Client: The target is a fasciclin domain-containing protein, and the site mixes acidic side chains with small polar and nonpolar ones. How does a minibinder cover such a surface when carboxylates are so costly to take out of water?

Target sequence: MTRLSKLTSHCLKVAGIGFTSLLIALPVTAQSTSSQSITQIAGSNDSFDVLVSLMDHAGILEAFNGSNGKEFTVFAPTDDAFGRLSEGTIESLYKPENRETLLDVLAYHVIGGSITSDQLASGAVDSKNGLPLQVNVGQQVTINDATVRAADITANNGVIHAIDTVLIPQR

Starting binder: SEELFREMRDAFLEVNFNQGDEALAERFVERFGGHVELYDRLADDLLRDEPFKYMGSFIRRILRKFARRARAAAQ

Computed backbone of the complex, before any changes:
């Protein structure tokens, strides 16, 4: 078995097989008319390099790829937001001894459901780490001390709101 | 060649310690975009020691981004 026969086998499966249900089952219209998954949008956006890398390092990035049928709202700190953390903080989040802290911080940025900015209401909302986020809807939307700078980045499995400050859980 | 590698490593460190500074990133791509064959070596070098020892997902993501930008600028 050579690599050439492997490539030919792939082409033959696509071209000649009566698996019309596979072509019909592809969610082409949903993907062609809707945004990509949270994972795809964040991963293709240069503003979220630190966040995506931390999520990938923690092993949770693929949880947001849309394959599990769950919807999320992610308050996504930009690289600028991470750059304002004290020196060494980003690097320390990658250390094995800080894995539990990393997961806790990342989950604090996530709430369940697909919640656009016009659906946010002032008050507390539970994050995925179990701690509340304080939402304030005024001239700008704030989450704790963070300001939403780009709202309603819509994915097929939820919404991303870009924030200017990393949300740090207080336990 | 070794001098170039060390210069590239120092410049890459500066970019990574100043996250969000697109001017630094653009300068890196301008100077070292023609040397993408050294990027795997750079990643391997940085991942040996602190502070980047555990940051493989980040380092490789940034270097792939810079390689893409270099290819786009050459067209």
């Amino acid at each position: 078995m050579t690599r050439l026969s492997k490539l030919t086998s792939h082409c033959l499966k696509v071209a000649g097989i009566g698996f019309t249900s596979l072509l019909i089952a592809l969610p082409v219209t949903a993907q062609s008319t809707s945004s990509q998954s949270i994972t795809q949008i964040a991963g293709s956006n240069d503003s979220f390099d630190v966040l995506v890398s931390l999520m990938d390092h923690a092993g949770i990035l693929e949880a947001f790829n849309g394959s599990n049928g769950k919807e999320f709202t992610v308050f996504a700190p930009t690289d600028d937001a991470f750059g304002r953390l004290s020196e060494g903080t980003i690097e320390s989040l990658y250390k094995p001894e800080n894995r539990e802290t990393l997961l806790d911080v990342l989950a604090y940025h996530v709430i369940g459901g697909s919640i656009t900015s016009d659906q946010l209401a002032s008050g507390a909302v539970d994050s995925k780490n179990g701690l509340p986020l304080q939402v304030n809807v005024g001239q700008q939307v704030t989450i704790n001390d963070a300001t939403v700078r780009a709202a309603d980045i819509t994915a097929n499995n939820g919404v991303i709101h870009a924030i200017d400050t990393v949300l740090i859980p207080q336990r | 060649s070794e001098e170039l590698f060390r210069e590239m490593r120092d410049a890459f460190l500066e970019v990574n310690f100043n996250q969000g500074d697109e001017a630094l990133a653009e300068r890196f791509v301008e100077r070292f975009g023609g040397h993408v064959e050294l990027y795997d070596r750079l990643a391997d070098d940085l991942l040996r020691d602190e502070p980047f020892k555990y940051m493989g997902s980040f380092i490789r993501r940034i270097l792939r981004k810079f390689a893409r930008r270099a290819r786009a600028a050459a067209q």

Consultant: Comparing variants helps, each against the parent, meaning the best design so far. All structures and binding effects here are computed predictions, with nothing measured.

Client: What does Q19H/M55F, in the binder's loops, do?

Consultant: It is predicted to diminish binding greatly. In the parent, binder Gln19 rests against target Val50, and Met55 against target Glu91 and Tyr94. The variant has no reliable placement on the target. Rigid rings may fit poorly where flexible chains sit, but neither replacement can be blamed individually.

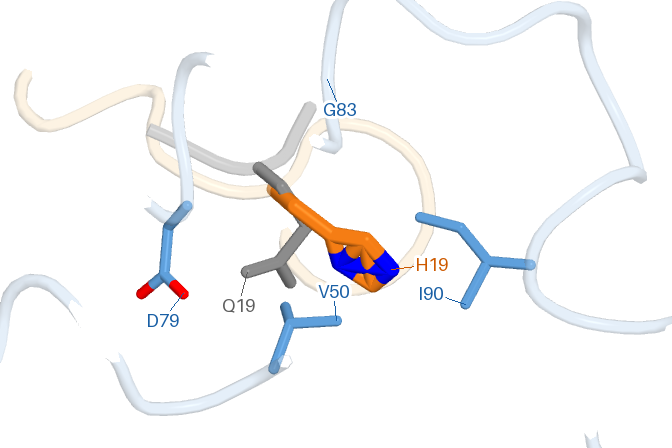
Q19H near target Val50, Asp79 and Ile90, with the old side chain gray, the new one orange and target residues blue. In every panel, a dashed line is a polar contact in that particular model; the text counts only contacts that most of the models share.

Client: And Q19M alone?

Consultant: The modelled interface improves, making this the parent. Binder Met19 keeps the contact with target Val50 and adds Ile90. A flexible thioether probably suits these nonpolar neighbors better than glutamine's amide, which needs hydrogen-bond partners.

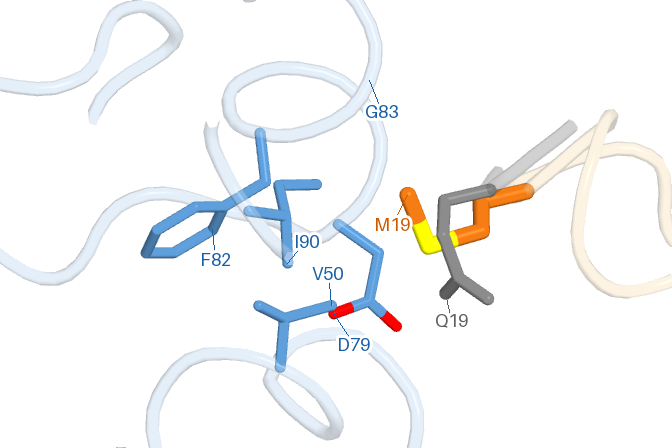
Q19M among target Val50, Asp79, Phe82 and Ile90.

Client: What about V29I/P51E, in the second helix and a loop?

Consultant: Predicted binding diminishes. Binder position 29 has no steady target contact with either side chain. Pro51 grazes target Glu91, and glutamate there sets two negative charges close together. Binder Met19 gains target Asp79, but Ser57 loses its hydrogen bond to the target Ser53 backbone, and Arg69 its salt bridge to target Asp46. Repulsion is a plausible cause, though P51E is not isolated.

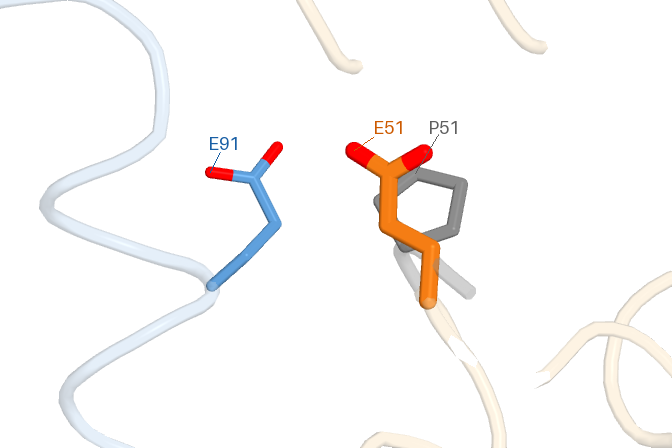
P51E beside target Glu91.

Client: How does S57P, in the fourth helix, fare?

Consultant: The modelled interface deteriorates. Binder Ser57 touches target Ser53 and hydrogen-bonds to its backbone, whereas proline holds no steady contact. Binder Phe58 also loses target Tyr94, although Met19 gains Asp79. Proline cannot donate a hydrogen bond and restricts the backbone, and either could matter.

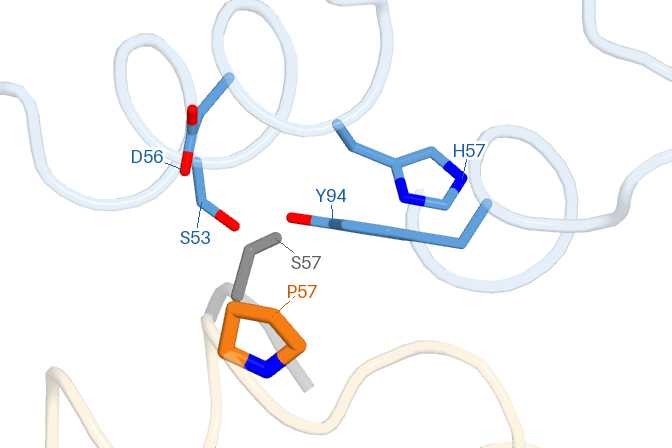
S57P with target Ser53, Asp56, His57 and Tyr94.

Client: And F58L, next door?

Consultant: This is predicted to boost binding greatly, and it joins Q19M in the parent. Binder Leu58 meets the same target residues as phenylalanine, Asp49, Val50, Ser53 and Tyr94, while its backbone hydrogen-bonds to Ser53. Binder Ser57 gains a hydrogen bond to that serine too, and Met19 reaches target Asp79, though Ile62 eases away from Asp49. The smaller side chain may let the helix settle more snugly.

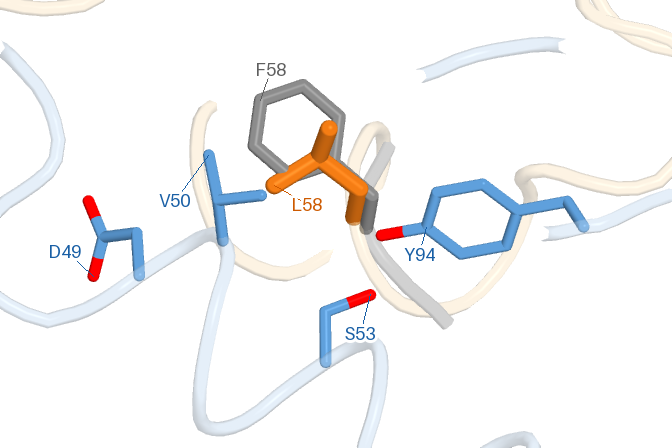
F58L against target Asp49, Val50, Ser53 and Tyr94.

Client: What does S57P do in this parent?

Consultant: Here the modelled interface deteriorates sharply. Binder Ser57 hydrogen-bonds to both the backbone and the side chain of target Ser53, which proline merely brushes. Binder Arg61 also loses its packing against target Gly43. Taken together, both parents suggest that the serine hydroxyl is worth keeping.

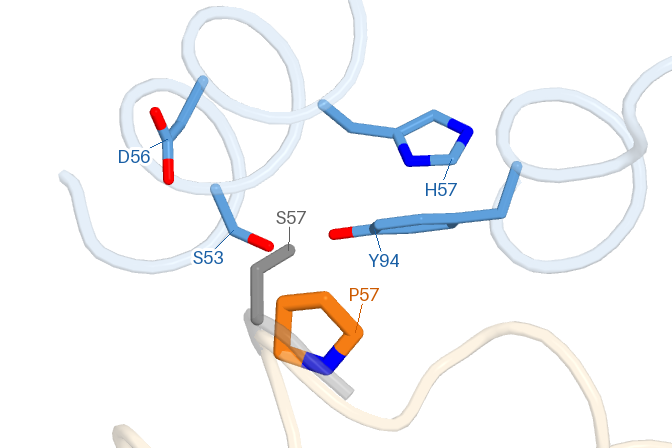
S57P near target Ser53, Asp56 and His57.

Client: What happens with E50D/R61D?

Consultant: Predicted binding diminishes steeply. In the parent, loop residue Glu50 only skims target Lys95. Arg61, on the fourth helix, forms a salt bridge with target Asp49, hydrogen-bonds to the Gly43 backbone and lies against Val52. The variant cannot be placed with confidence. Reversing the charge beside Asp49 seems the likelier cause, but the pair cannot establish that.

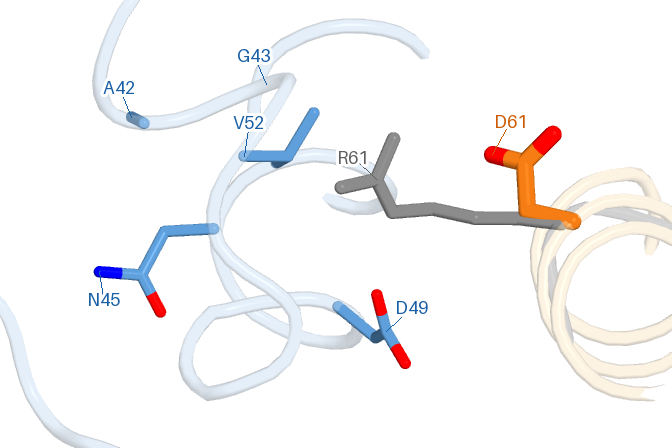
R61D laid onto the parent's pose, near target Gly43, Asp49 and Val52.

Client: How about V15A/F17R, in the first helix?

Consultant: The modelled interface deteriorates badly, leaving no dependable bound arrangement. In the parent, binder Val15 has no steady target contact and Phe17 just grazes target Glu91, so the contacts do not explain it. Removing nonpolar bulk might disturb the binder's own packing.

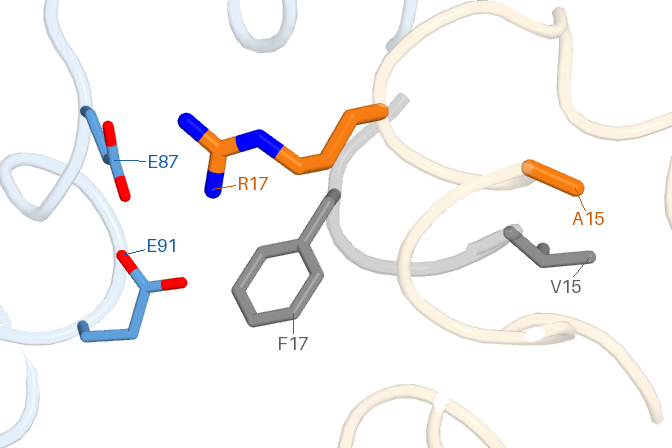
V15A/F17R laid onto the parent's pose, with target Glu87 and Glu91.

Client: And I62R, in the fourth helix?

Consultant: It is predicted to diminish binding greatly. Binder Ile62 hardly reaches target Asp49, while arginine lies against it and forms a salt bridge. Meanwhile, binder Met19 loses target Asp79. Those contacts scarcely account for so large a drop. Binder Arg61 already pairs with Asp49, so another arginine may crowd positive charge there. An added salt bridge need not be a net gain.

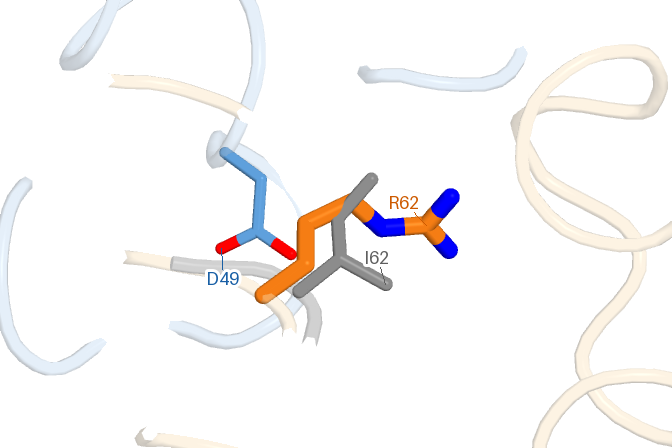
I62R beside target Asp49.

Client: What does R61T do?

Consultant: The modelled interface deteriorates severely. Binder Thr61 still touches target Asp49, but the salt bridge, the hydrogen bond to Gly43 and the packing against Gly43 and Val52 all disappear. This replacement isolates position 61, and suggests that arginine's reach and charged tip together let it span these target residues.

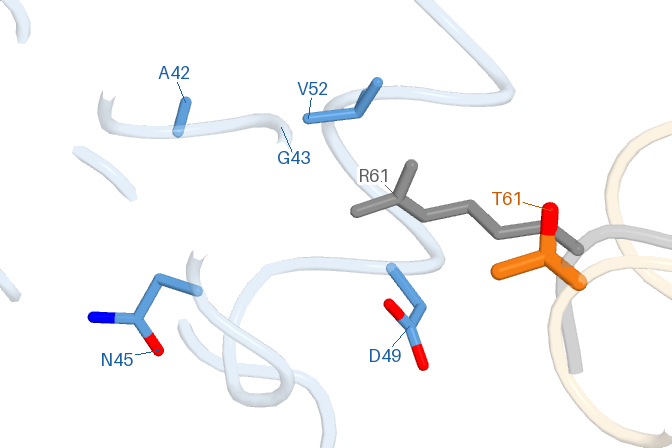
R61T with target Gly43, Asp49 and Val52.

Client: What about L58R?

Consultant: Binding is predicted to diminish drastically. Binder Leu58 nestles among target Asp49, Val50, Ser53 and Tyr94, whereas the arginine variant finds no convincing position. Burying a long, charged side chain against valine and tyrosine probably costs more than the nearby aspartate can repay.

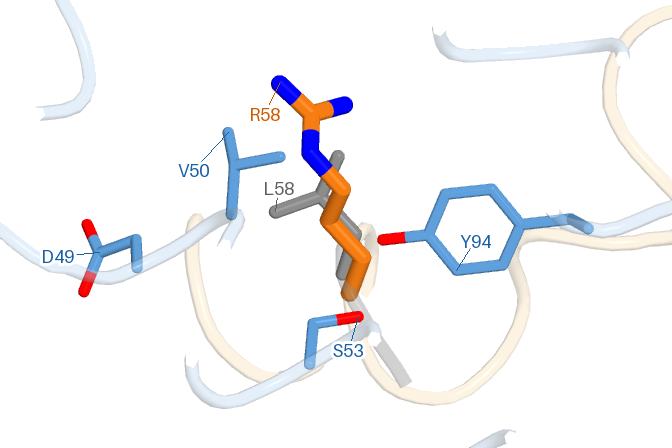
L58R laid onto the parent's pose, among target Asp49, Val50, Ser53 and Tyr94.

Client: How does the loop pair Y54R/M55N fare?

Consultant: The modelled interface deteriorates greatly. In the parent, Tyr54 lies along target Tyr94, Lys95 and Pro96, and Met55 against Glu91 and Tyr94. No trustworthy complex emerges for the variant. Both replacements trade nonpolar surface for polar groups, which may undo the packing around target Tyr94, though their shares cannot be separated.

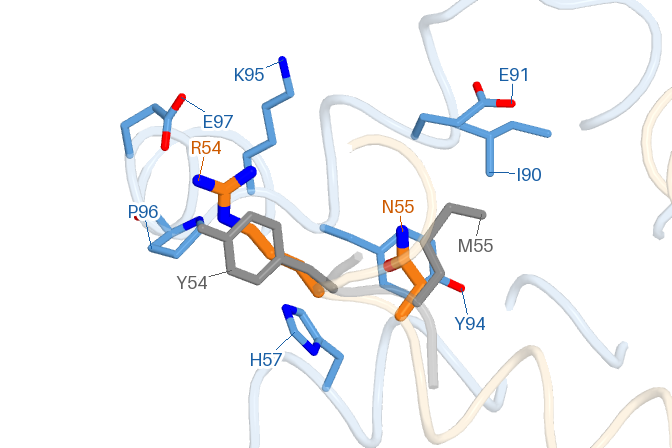
Y54R/M55N laid onto the parent's pose, near target Glu91, Tyr94, Lys95 and Pro96.

Client: And R68E, farther along the fourth helix?

Consultant: Predicted binding diminishes sharply. Binder Arg68 forms a salt bridge with target Asp46, and with glutamate the whole binder's placement becomes uncertain. Turning attraction into repulsion is the likely reason.

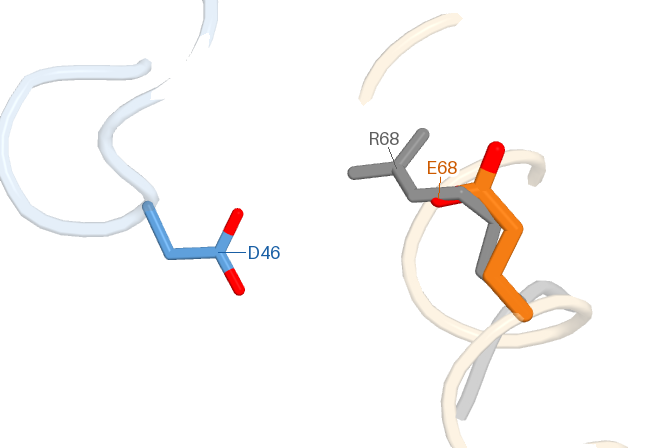
R68E laid onto the parent's pose, beside target Asp46.

Client: What happens with F17R/P51K?

Consultant: The modelled interface improves, and both replacements enter the parent. Binder position 17 trades a faint contact with target Glu91 for one with Glu87. Lys51 rests against Glu91, as proline does. Binder Phe52 also gains Glu91, and Met19 picks up target Ile90. Positive charge may suit this acidic patch, although neither new residue forms a salt bridge and neither earns sole credit. Since Arg17 is tolerated here, the V15A/F17R result may reflect Ala15 or that particular combination.

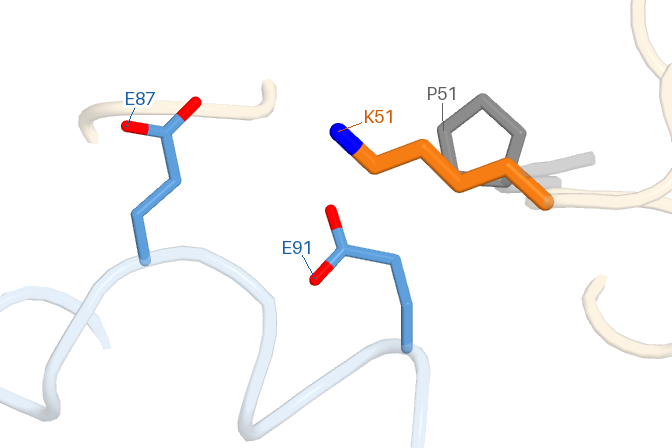
P51K near target Glu87 and Glu91.

Client: How about G20H/Y54V, both in loops?

Consultant: That pair is predicted to diminish binding greatly. Binder Gly20 lightly brushes target Asp79 and Asp80, and histidine settles against Asp80. Val54 keeps target Tyr94 but gives up tyrosine's contacts with Lys95 and Pro96. Binder Met19 also loses target Ile90, and Lys51 and Phe52 lose Glu91. Valine may be too short, though replacing a flexible glycine could also reshape its loop.

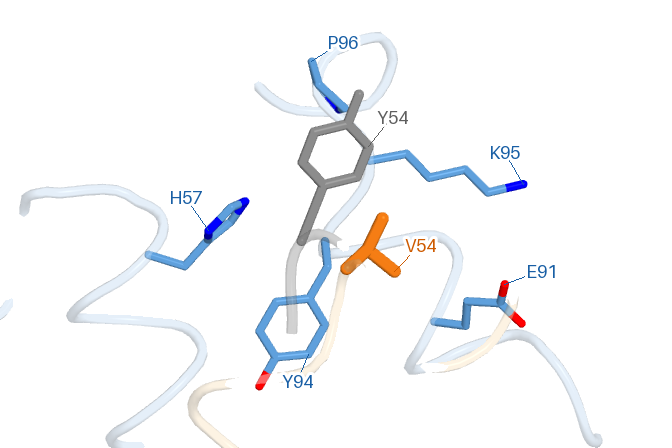
Y54V with target Tyr94, Lys95 and Pro96.

Client: And L58I?

Consultant: The modelled interface deteriorates. Binder Ile58 keeps leucine's contacts with target Asp49, Val50, Ser53 and Tyr94, including the backbone hydrogen bond, but Met19 loses target Ile90. The contacts at position 58 do not explain the difference. Isoleucine branches closer to the backbone, which may subtly shift how the helix sits.

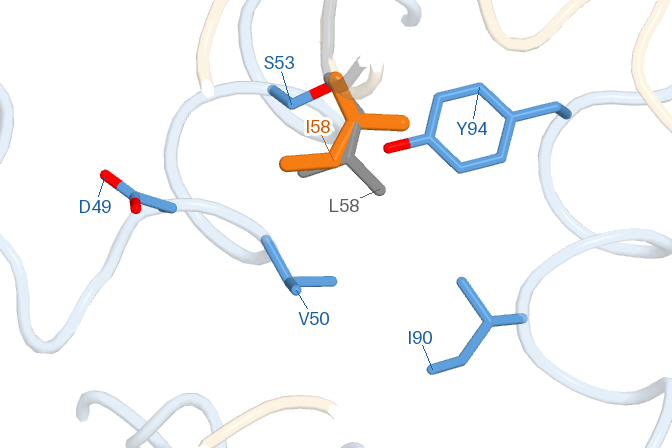
L58I among target Asp49, Val50, Ser53, Ile90 and Tyr94.

Client: Which design ranks highest overall?

Consultant: The one carrying F17R/Q19M/P51K/F58L. Together these replacements are predicted to boost binding greatly over the start, and the interface is modelled with confidence.

Its sequence: SEELFREMRDAFLEVNRNMGDEALAERFVERFGGHVELYDRLADDLLRDEKFKYMGSLIRRILRKFARRARAAAQ

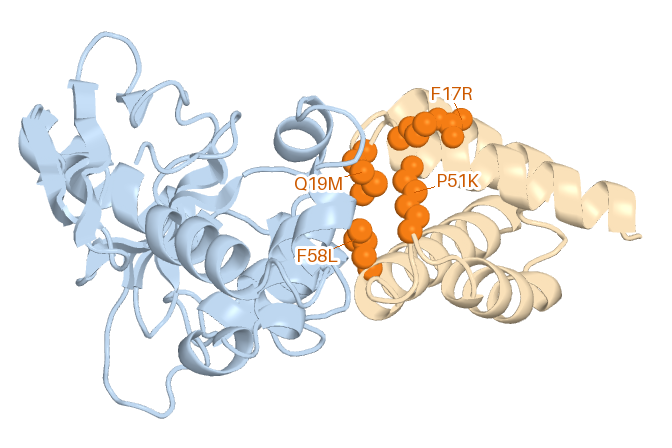
The final complex, with the target pale blue, the binder pale orange and side chains that differ from the start as orange spheres.

Client: So what does this target want from a binder?

Consultant: The predictions favor a closely fitted nonpolar center. At binder position 58, facing target Val50 and Tyr94, leucine ranks above phenylalanine, isoleucine and arginine. Methionine at 19 spans target Val50 and Ile90, and serine at 57 supplies a hydrogen bond to target Ser53. Binder Tyr54 and Met55 cover the surface around target Tyr94, though the evidence for them comes only from paired replacements.

Around that center, they favor well-placed positive charge. Binder Arg61 engages target Asp49 and Gly43, and Arg68 pairs with target Asp46. Binder Lys65 also forms a salt bridge with Asp49, but no variant tests it. Arg17 and Lys51 are favored as a pair near target Glu87 and Glu91.

The predictions argue against acidic side chains facing the target's carboxylates, proline at 57, a short side chain at 61, and arginine at 58 or 62. Even on this acidic surface, the modelled value of a positive charge depends on where it sits.